# Mutating a minibinder against a clostridial CpXC protein

The target is a CpXC domain-containing protein from Clostridia.

Target sequence: MGLWGKDIARTKYVGQVYVDQLSSVKKEKETLQRIAVRCENCGNNDYYSIYETSRLFRVLNISLVQCDTVYYFSCPECNFGFKLELEEFKVLEQIALINSKYLEGHISKSEFESSLRSM

Starting minibinder: GREAARRFVEELLREFQEFVEHVRENVAEYDAEIADLRRRLDAVPDDGANARARKLLLDKIAHDEKERRDFVEVVIPEYEGYIAEARAILRLLA

In silico complex, binder last:
Amino acid sequence: MGLWGKDIARTKYVGQVYVDQLSSVKKEKETLQRIAVRCENCGNNDYYSIYETSRLFRVLNISLVQCDTVYYFSCPECNFGFKLELEEFKVLEQIALINSKYLEGHISKSEFESSLRSM
Amino acid sequence: GREAARRFVEELLREFQEFVEHVRENVAEYDAEIADLRRRLDAVPDDGANARARKLLLDKIAHDEKERRDFVEVVIPEYEGYIAEARAILRLLA
Repeated sequence: MGLWGKDIARTKYVGQVYVDQLSSVKKEKETLQRIAVRCENCGNNDYYSIYETSRLFRVLNISLVQCDTVYYFSCPECNFGFKLELEEFKVLEQIALINSKYLEGHISKSEFESSLRSM
Repeated sequence: GREAARRFVEELLREFQEFVEHVRENVAEYDAEIADLRRRLDAVPDDGANARARKLLLDKIAHDEKERRDFVEVVIPEYEGYIAEARAILRLLA
């Protein structure tokens, strides 16, 4: 049986970060220094998708719950992407959350702009 | 011996069954989330002013459907196959 050590990953779609937002935020935050503004593979200039992958329980001869989390972003056009450090993810997650709130009508345009500036 | 082998396989069977139950719970969670996202999408006007809002919801739905499909079409059948194999082995060890 080739079941030892196999885990099921569950990936959450965190949200979207727009290229023009990355340009502005990178001027303010060194945390995102290594994040390319445009996709290096295809030149996409619209948005990136942000993901969080977690492992489901591994139960074969292991009673412990393991919760390993990987953060990454990818280009929705070509699937090029890379792993994020936690600090990078925290900033991008905040942007994605603010974007989602605004796009879904939960905050005004003024609140949206203020939230992005106060990051 | 045979009894030790039987106990080992019985433990594996129980672990496989518990894992499949957990995965089915995750499938149910995806079903609920997809239904909510579709209701939210239906509430967003289909025009240029709402293009980004609609794209966000469509991408979330597509992602959740892909994850759900992998659980239902790949993960669950694989482990149900293991359960069937474990049961067949237990019949031989009886």

All structures and outcomes here come from computer prediction, and none has been tested by experiment.

1. What does E67A/F71G do to the starting design? Prediction: Affinity is computed to stay about level, so the starting design remains the incumbent. Alanine gives up E67's hydrogen bond to the backbone of target T11, and glycine removes a ring that only grazed target A9. The binder shifts: its Y30 now bonds to the T11 backbone, while its H63 moves its bond to the T11 side chain. These substitutes may offset the loss.

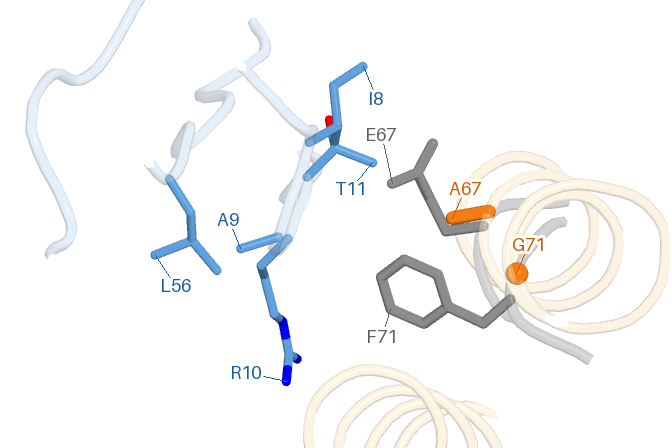
E67A/F71G near target A9, R10 and T11, with old side chains in gray, new ones in orange and target residues in blue. These views use one predicted model apiece and draw its polar contacts as dashes; some don't hold up in repeat predictions, and the text doesn't count them.

2. How does A53L/K60E fare? Prediction: No real change in affinity is expected, and the incumbent stays. In the binder's second helix, leucine rests on target L103 as alanine did. E60 still lies against target Y13, but a salt bridge to target E104 becomes a meeting of like charges. That bridge seems dispensable, perhaps helped by a new hydrogen bond from binder Y79 to the target K6 backbone.

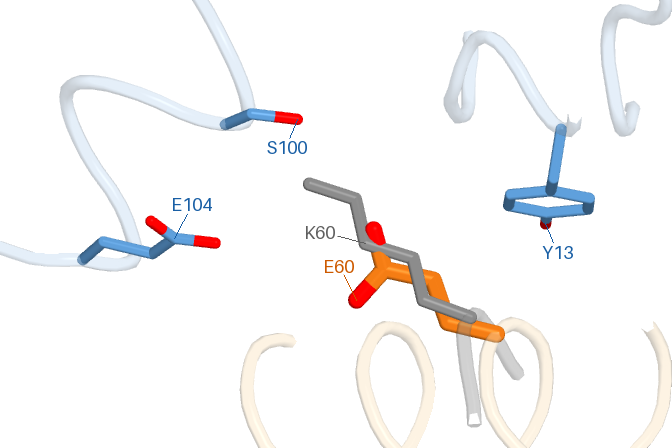
K60E beside target Y13, S100 and E104.

3. What follows from R40M/K55Q? Prediction: Predicted affinity falls sharply, and the pair is dropped. R40, in the first helix, formed a salt bridge with target E104, and K55 lay against target Y47. Both replacements remove a positive charge, which may matter near E104. The variant cannot be placed reliably on the target, and either mutation could be responsible.

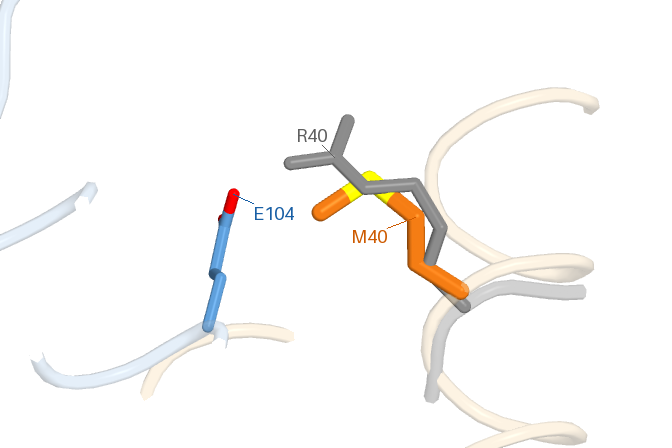
R40M near target E104, with the variant laid onto the earlier design's pose.

4. What is the effect of D59R/E78Y? Prediction: The pair is computed to be strongly unfavorable and is discarded. Arginine keeps D59's contact with target Y13 but loses its hydrogen bonds to target Q16 and Y47. Y78 trades a salt bridge with target K6 for a bond to the target G2 backbone. New salt bridges from binder R52 and K55 to target D20 and D46 do not rescue it. Plausibly, Q16 and Y47 need a short hydrogen-bond acceptor.

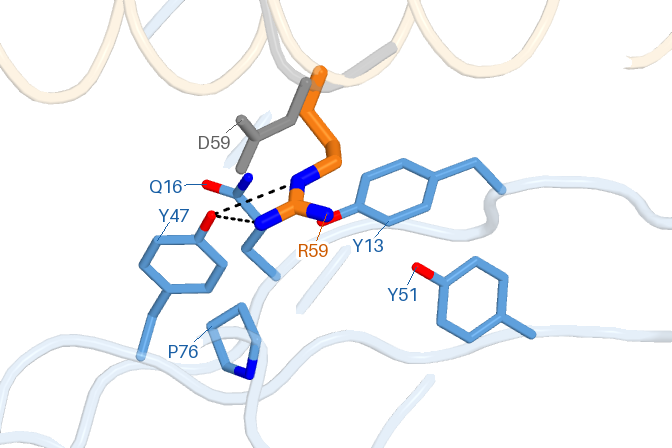
D59R among target Y13, Q16, Y47 and Y51.

5. And if the mutations are E15K/D59Y? Prediction: Binding is predicted to weaken greatly, so neither is kept. E15, which touched target L60, has its charge reversed, and a bulky ring replaces the aspartate that bonded to target Q16 and Y47. No dependable complex emerges. Losing D59 is common to this step and the last, which makes it the likelier cause.

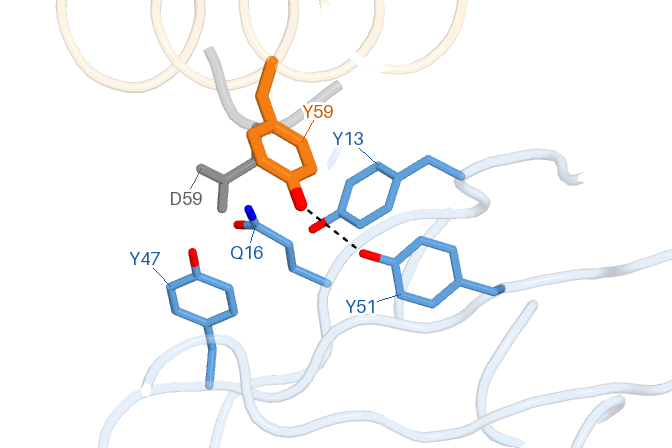
D59Y with target Y13, Q16, Y47 and Y51.

6. What comes of R52L/F71L? Prediction: These mutations are expected to reduce affinity severely, and the incumbent holds. R52 lay across target Y18 and L103, whereas leucine meets target Y102 and F112 in a shifted pose that also breaks the bridge from binder R40 to target E104. L71 makes no lasting contact. Since glycine was tolerated at 71 in step 1, suspicion falls on losing the arginine.

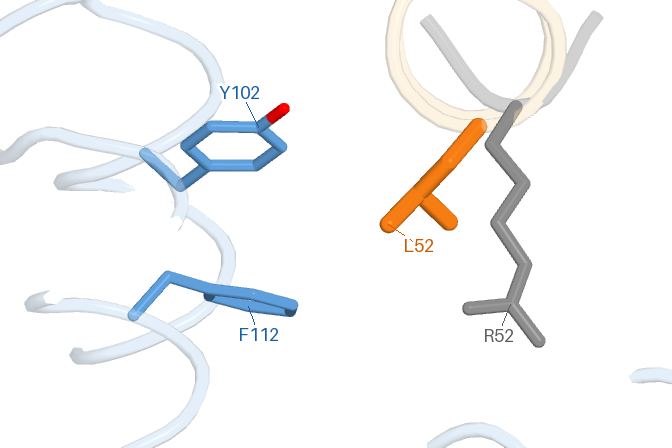
R52L near target Y102 and F112, with the old binder laid onto the new pose.

7. How does the design respond to V75L/E78L? Prediction: Predicted affinity hardly moves, and the pair is not adopted. The longer leucine at 75 reaches target I8, which valine did not steadily touch, while L78 loses the salt bridge to target K6. Gain and loss may cancel, or both may be minor. Either way, E78 looks replaceable, pointing again to D59 in step 4.

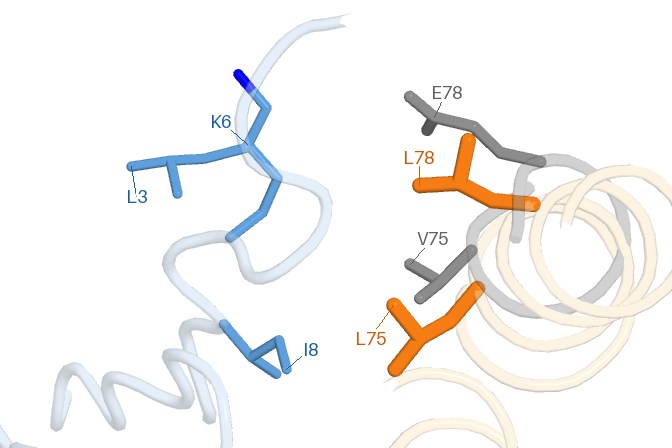
V75L/E78L beside target L3, K6 and I8.

8. What happens with A53L/L57E? Prediction: The pair is computed to be roughly neutral, leaving the incumbent in place. L53 touches target E104 as well as L103, but binder L56 loses its contact with L103, as in step 2. The larger residue may simply take over from its neighbor. E57 puts a negative charge near E104, which L57 only brushed, with no evident net cost.

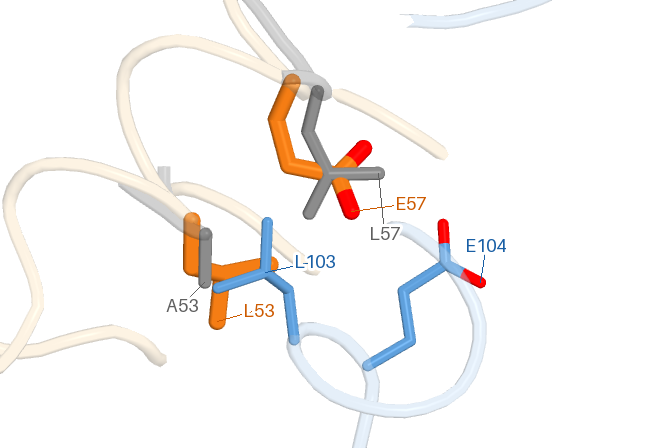
A53L/L57E next to target L103 and E104.

9. Where does H63Q/Y82F lead? Prediction: A large fall in affinity is predicted, and both are rejected. H63 bonded to the backbone of target T11 while nestling among T11, Y13 and Y51. Glutamine can form hydrogen bonds but lacks the flat ring. Binder Y82, which touched target L3, loses only its hydroxyl. The histidine is the more plausible loss, though the variant has no trustworthy pose to show it.

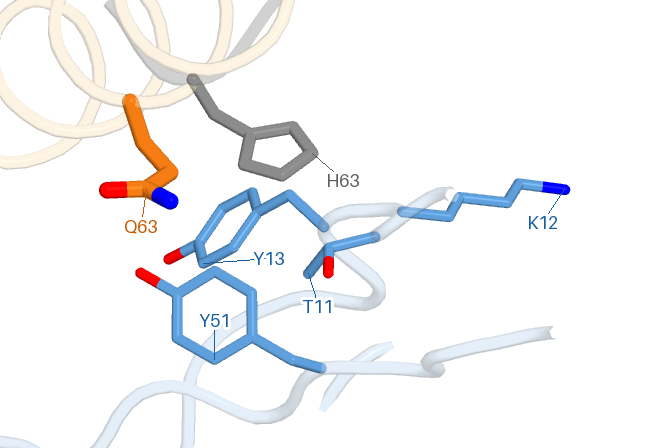
H63Q among target T11, K12, Y13 and Y51.

10. What about L56I/Y82W? Prediction: The combination is computed to be highly unfavorable and is set aside. Binder L56 fitted against target Q16, S100 and L103. Isoleucine branches closer to the backbone and may fit there poorly, while tryptophan adds bulk where Y82 met target L3. The binding mode becomes uncertain, and the two effects cannot be separated.

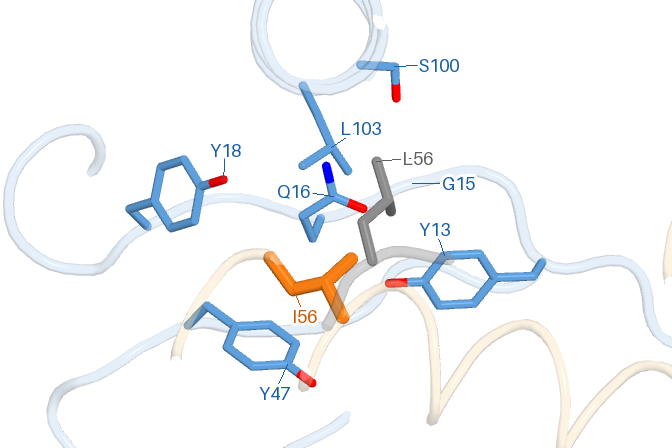
L56I surrounded by target Y13, Q16, Y18, S100 and L103.

11. What does F16W/F19Q bring? Prediction: Binding is predicted to be about as strong as before, so the incumbent stands. In the first helix, W16 reaches target L3 and W4, where phenylalanine had no stable contact. Q19 keeps F19's contact with target I8, and binder V23 joins it. The extra contacts bring no net benefit, but position 19 apparently can do without a ring.

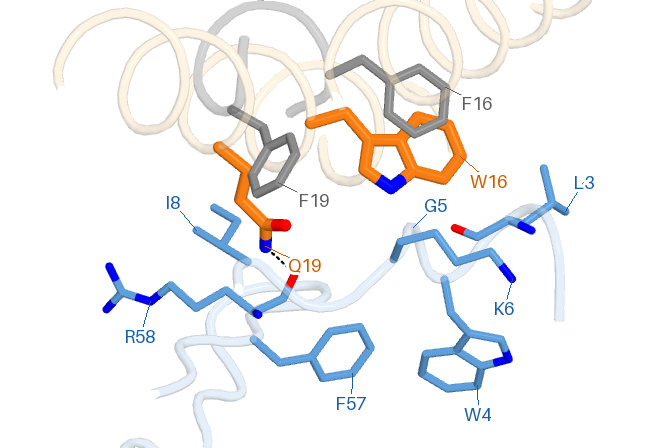
F16W/F19Q near target L3, W4 and I8.

12. How does H22I/N26F compare? Prediction: Predicted affinity rises, and this variant becomes the incumbent. H22 had no persistent partner, whereas isoleucine rests on target L64. F26 exchanges asparagine's hydrogen bond to target R10 for packing against R10 and target L56. Binder Y79 also settles against target K6. Covering these leucines and the arginine with nonpolar side chains probably helps, though the credit belongs to the pair.

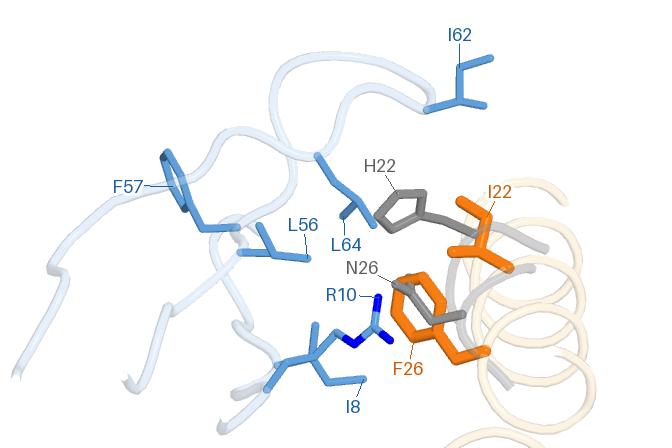
H22I/N26F against target R10, L56 and L64.

13. What does R52F/H63F do to the new incumbent? Prediction: It is expected to reduce affinity drastically and is not carried forward. Phenylalanine offers a ring to the target's tyrosines at both sites, but it has neither the charge of R52 nor H63's ability to bond to the target T11 backbone. With no credible pose, the inference is only that a ring does not suffice at one or both positions.

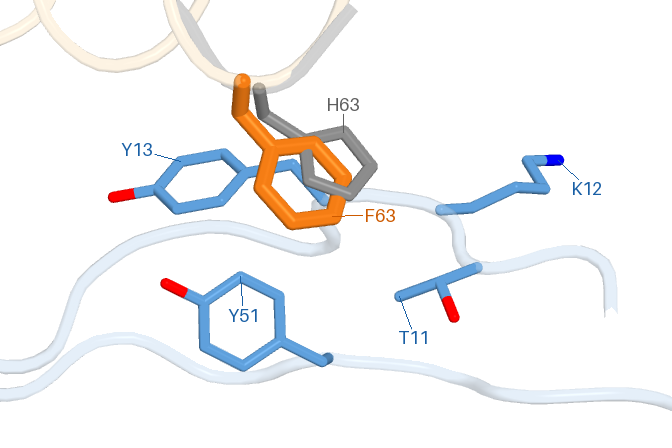
H63F with target T11, K12, Y13 and Y51.

14. What results from F19M/E67R? Prediction: Computed affinity is essentially unchanged, and the incumbent is retained. Methionine keeps F19's contacts with target I8 and L64 but not R58. R67 bonds to the backbone of target A9, where glutamate bonded to that of T11. The first helix gains contacts with target W4 and N61, while binder K60 loses its bridge to target E104. Both mutated positions appear accommodating.

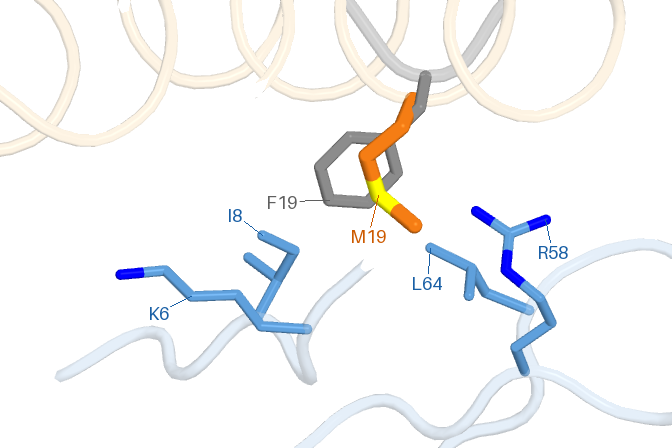
F19M near target I8, R58 and L64.

15. How does R52G/H63E turn out? Prediction: Predicted affinity drops steeply, and the variant is discarded. Glycine removes the side chain that covered target Y18 and L103 and may loosen the helix. Glutamate, unlike histidine, cannot normally donate a hydrogen bond and has no ring to set against target Y13 and Y51. No convincing complex is found, and the blame again cannot be divided.

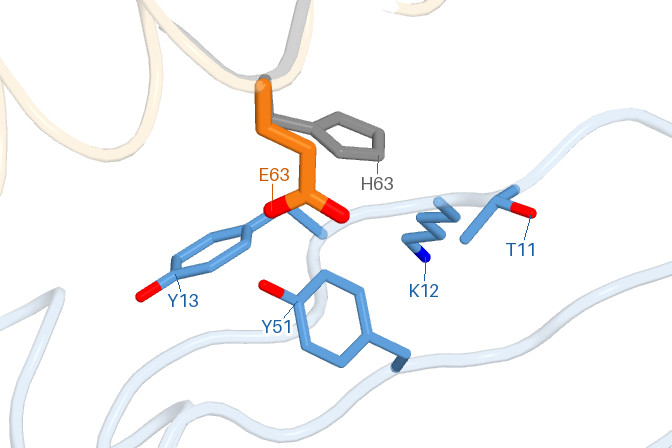
H63E near target T11, Y13 and Y51, with the variant laid onto the earlier design's pose.

16. What is the outcome of E15K/L56F? Prediction: Little difference in affinity is expected, so the incumbent continues. K15 touches target V59, where E15 in the incumbent touches R58. F56 keeps leucine's contacts and extends to target Y13 and E104, but binder R52 leaves target L103 and binder K60 loses its salt bridge. The site seems to accept a ring without rewarding it. Tolerance of E15K here further implicates D59Y in step 5.

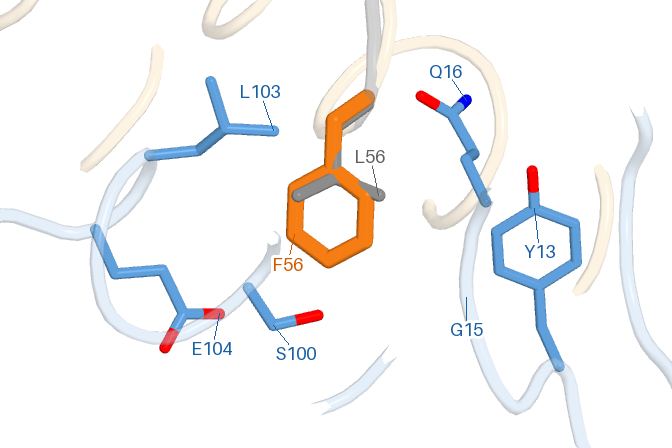
L56F among target Y13, Q16, S100, L103 and E104.

17. What happens on making F26Y/R52E? Prediction: The pair is predicted to weaken binding greatly and is dropped. Tyrosine adds a hydroxyl to the ring lying on target R10 and L56. Glutamate reverses the charge at 52, near target Y18 and the acidic D20. The variant has no reliable placement. Every step replacing R52 has fared badly, so R52E is the stronger suspect, although F26Y is not cleared.

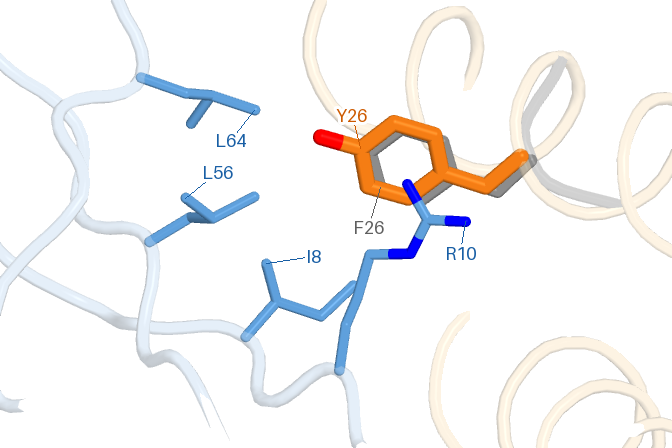
F26Y near target R10, L56 and L64, with the variant laid onto the earlier design's pose.

18. What does F19I/V23A do? Prediction: These mutations are expected to enhance affinity, and the variant takes over as incumbent. I19 keeps the contact with target I8 but gives up F19's contacts with target R58 and L64. A23, like valine, only skims I8. The contacts do not explain the gain. Smaller side chains might let the first helix seat more comfortably.

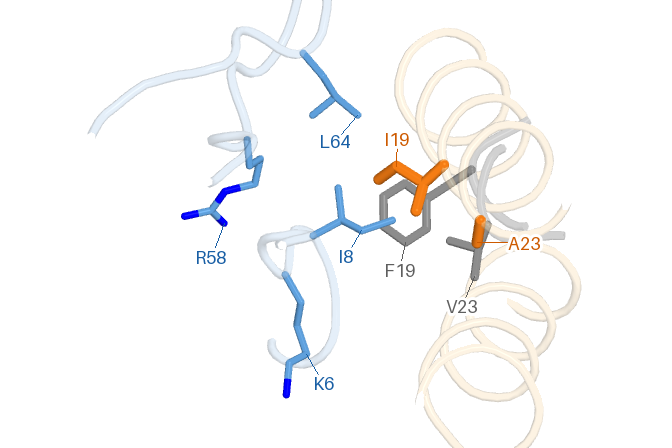
F19I/V23A beside target I8, R58 and L64.

19. What is the effect of A5L/F8Y? Prediction: The pair is computed to be about neutral, and the incumbent is kept. Both positions lie early in the first helix, and neither holds a steady contact with the target before or after. Extra bulk and a hydroxyl there presumably leave the interface alone.

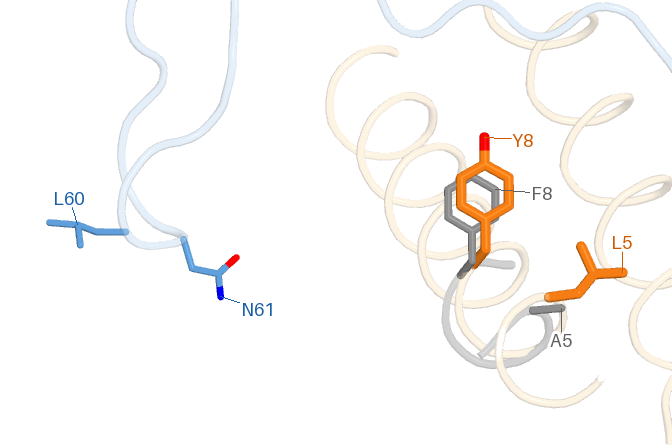
A5L/F8Y with target L60 and N61.

The best design is the incumbent from step 18, which carries F19I/H22I/V23A/N26F and is predicted to bind more strongly than the start, with a confidently modelled interface.

Final sequence: GREAARRFVEELLREFQEIVEIAREFVAEYDAEIADLRRRLDAVPDDGANARARKLLLDKIAHDEKERRDFVEVVIPEYEGYIAEARAILRLLA

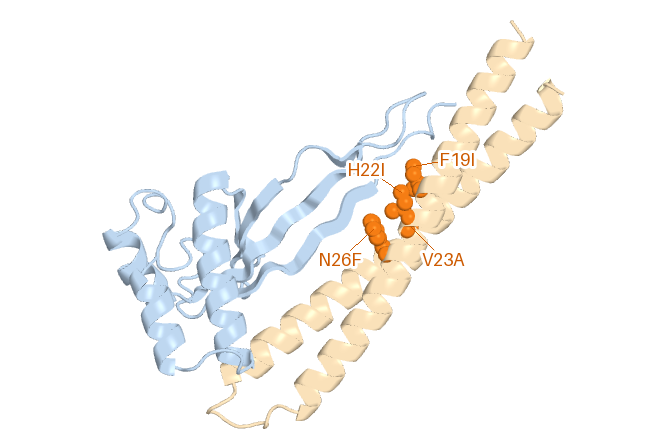
The final complex, with the target in pale blue, the binder in pale orange and side chains that differ from the start as orange spheres.

What does this target want from a binder? On the second helix, the predictions favor arginine at 52, lying on target Y18 and L103 and pairing with D20; aspartate at 59, bonding to target Q16 and Y47; and histidine at 63, bonding to the target T11 backbone beside Y13 and Y51. Every variant replacing one of these is predicted to bind far more weakly, although each also carried a second mutation. Position 56 suits leucine or phenylalanine against target Q16, S100 and L103.

On the first helix, the predictions favor nonpolar side chains: isoleucine at 22 on target L64 together with phenylalanine at 26 on target R10, and isoleucine at 19 on target I8 together with a small alanine at 23. Binder E29 and Y30 supply polar partners for R10. Positions 15, 53, 57, 60, 67, 71 and 78 tolerate the changes seen in neutral steps, so extra contacts alone are a poor guide. Besides replacing R52, D59 or H63, the changes to avoid are R40M/K55Q and L56I/Y82W, where the harmful member of each pair remains unknown.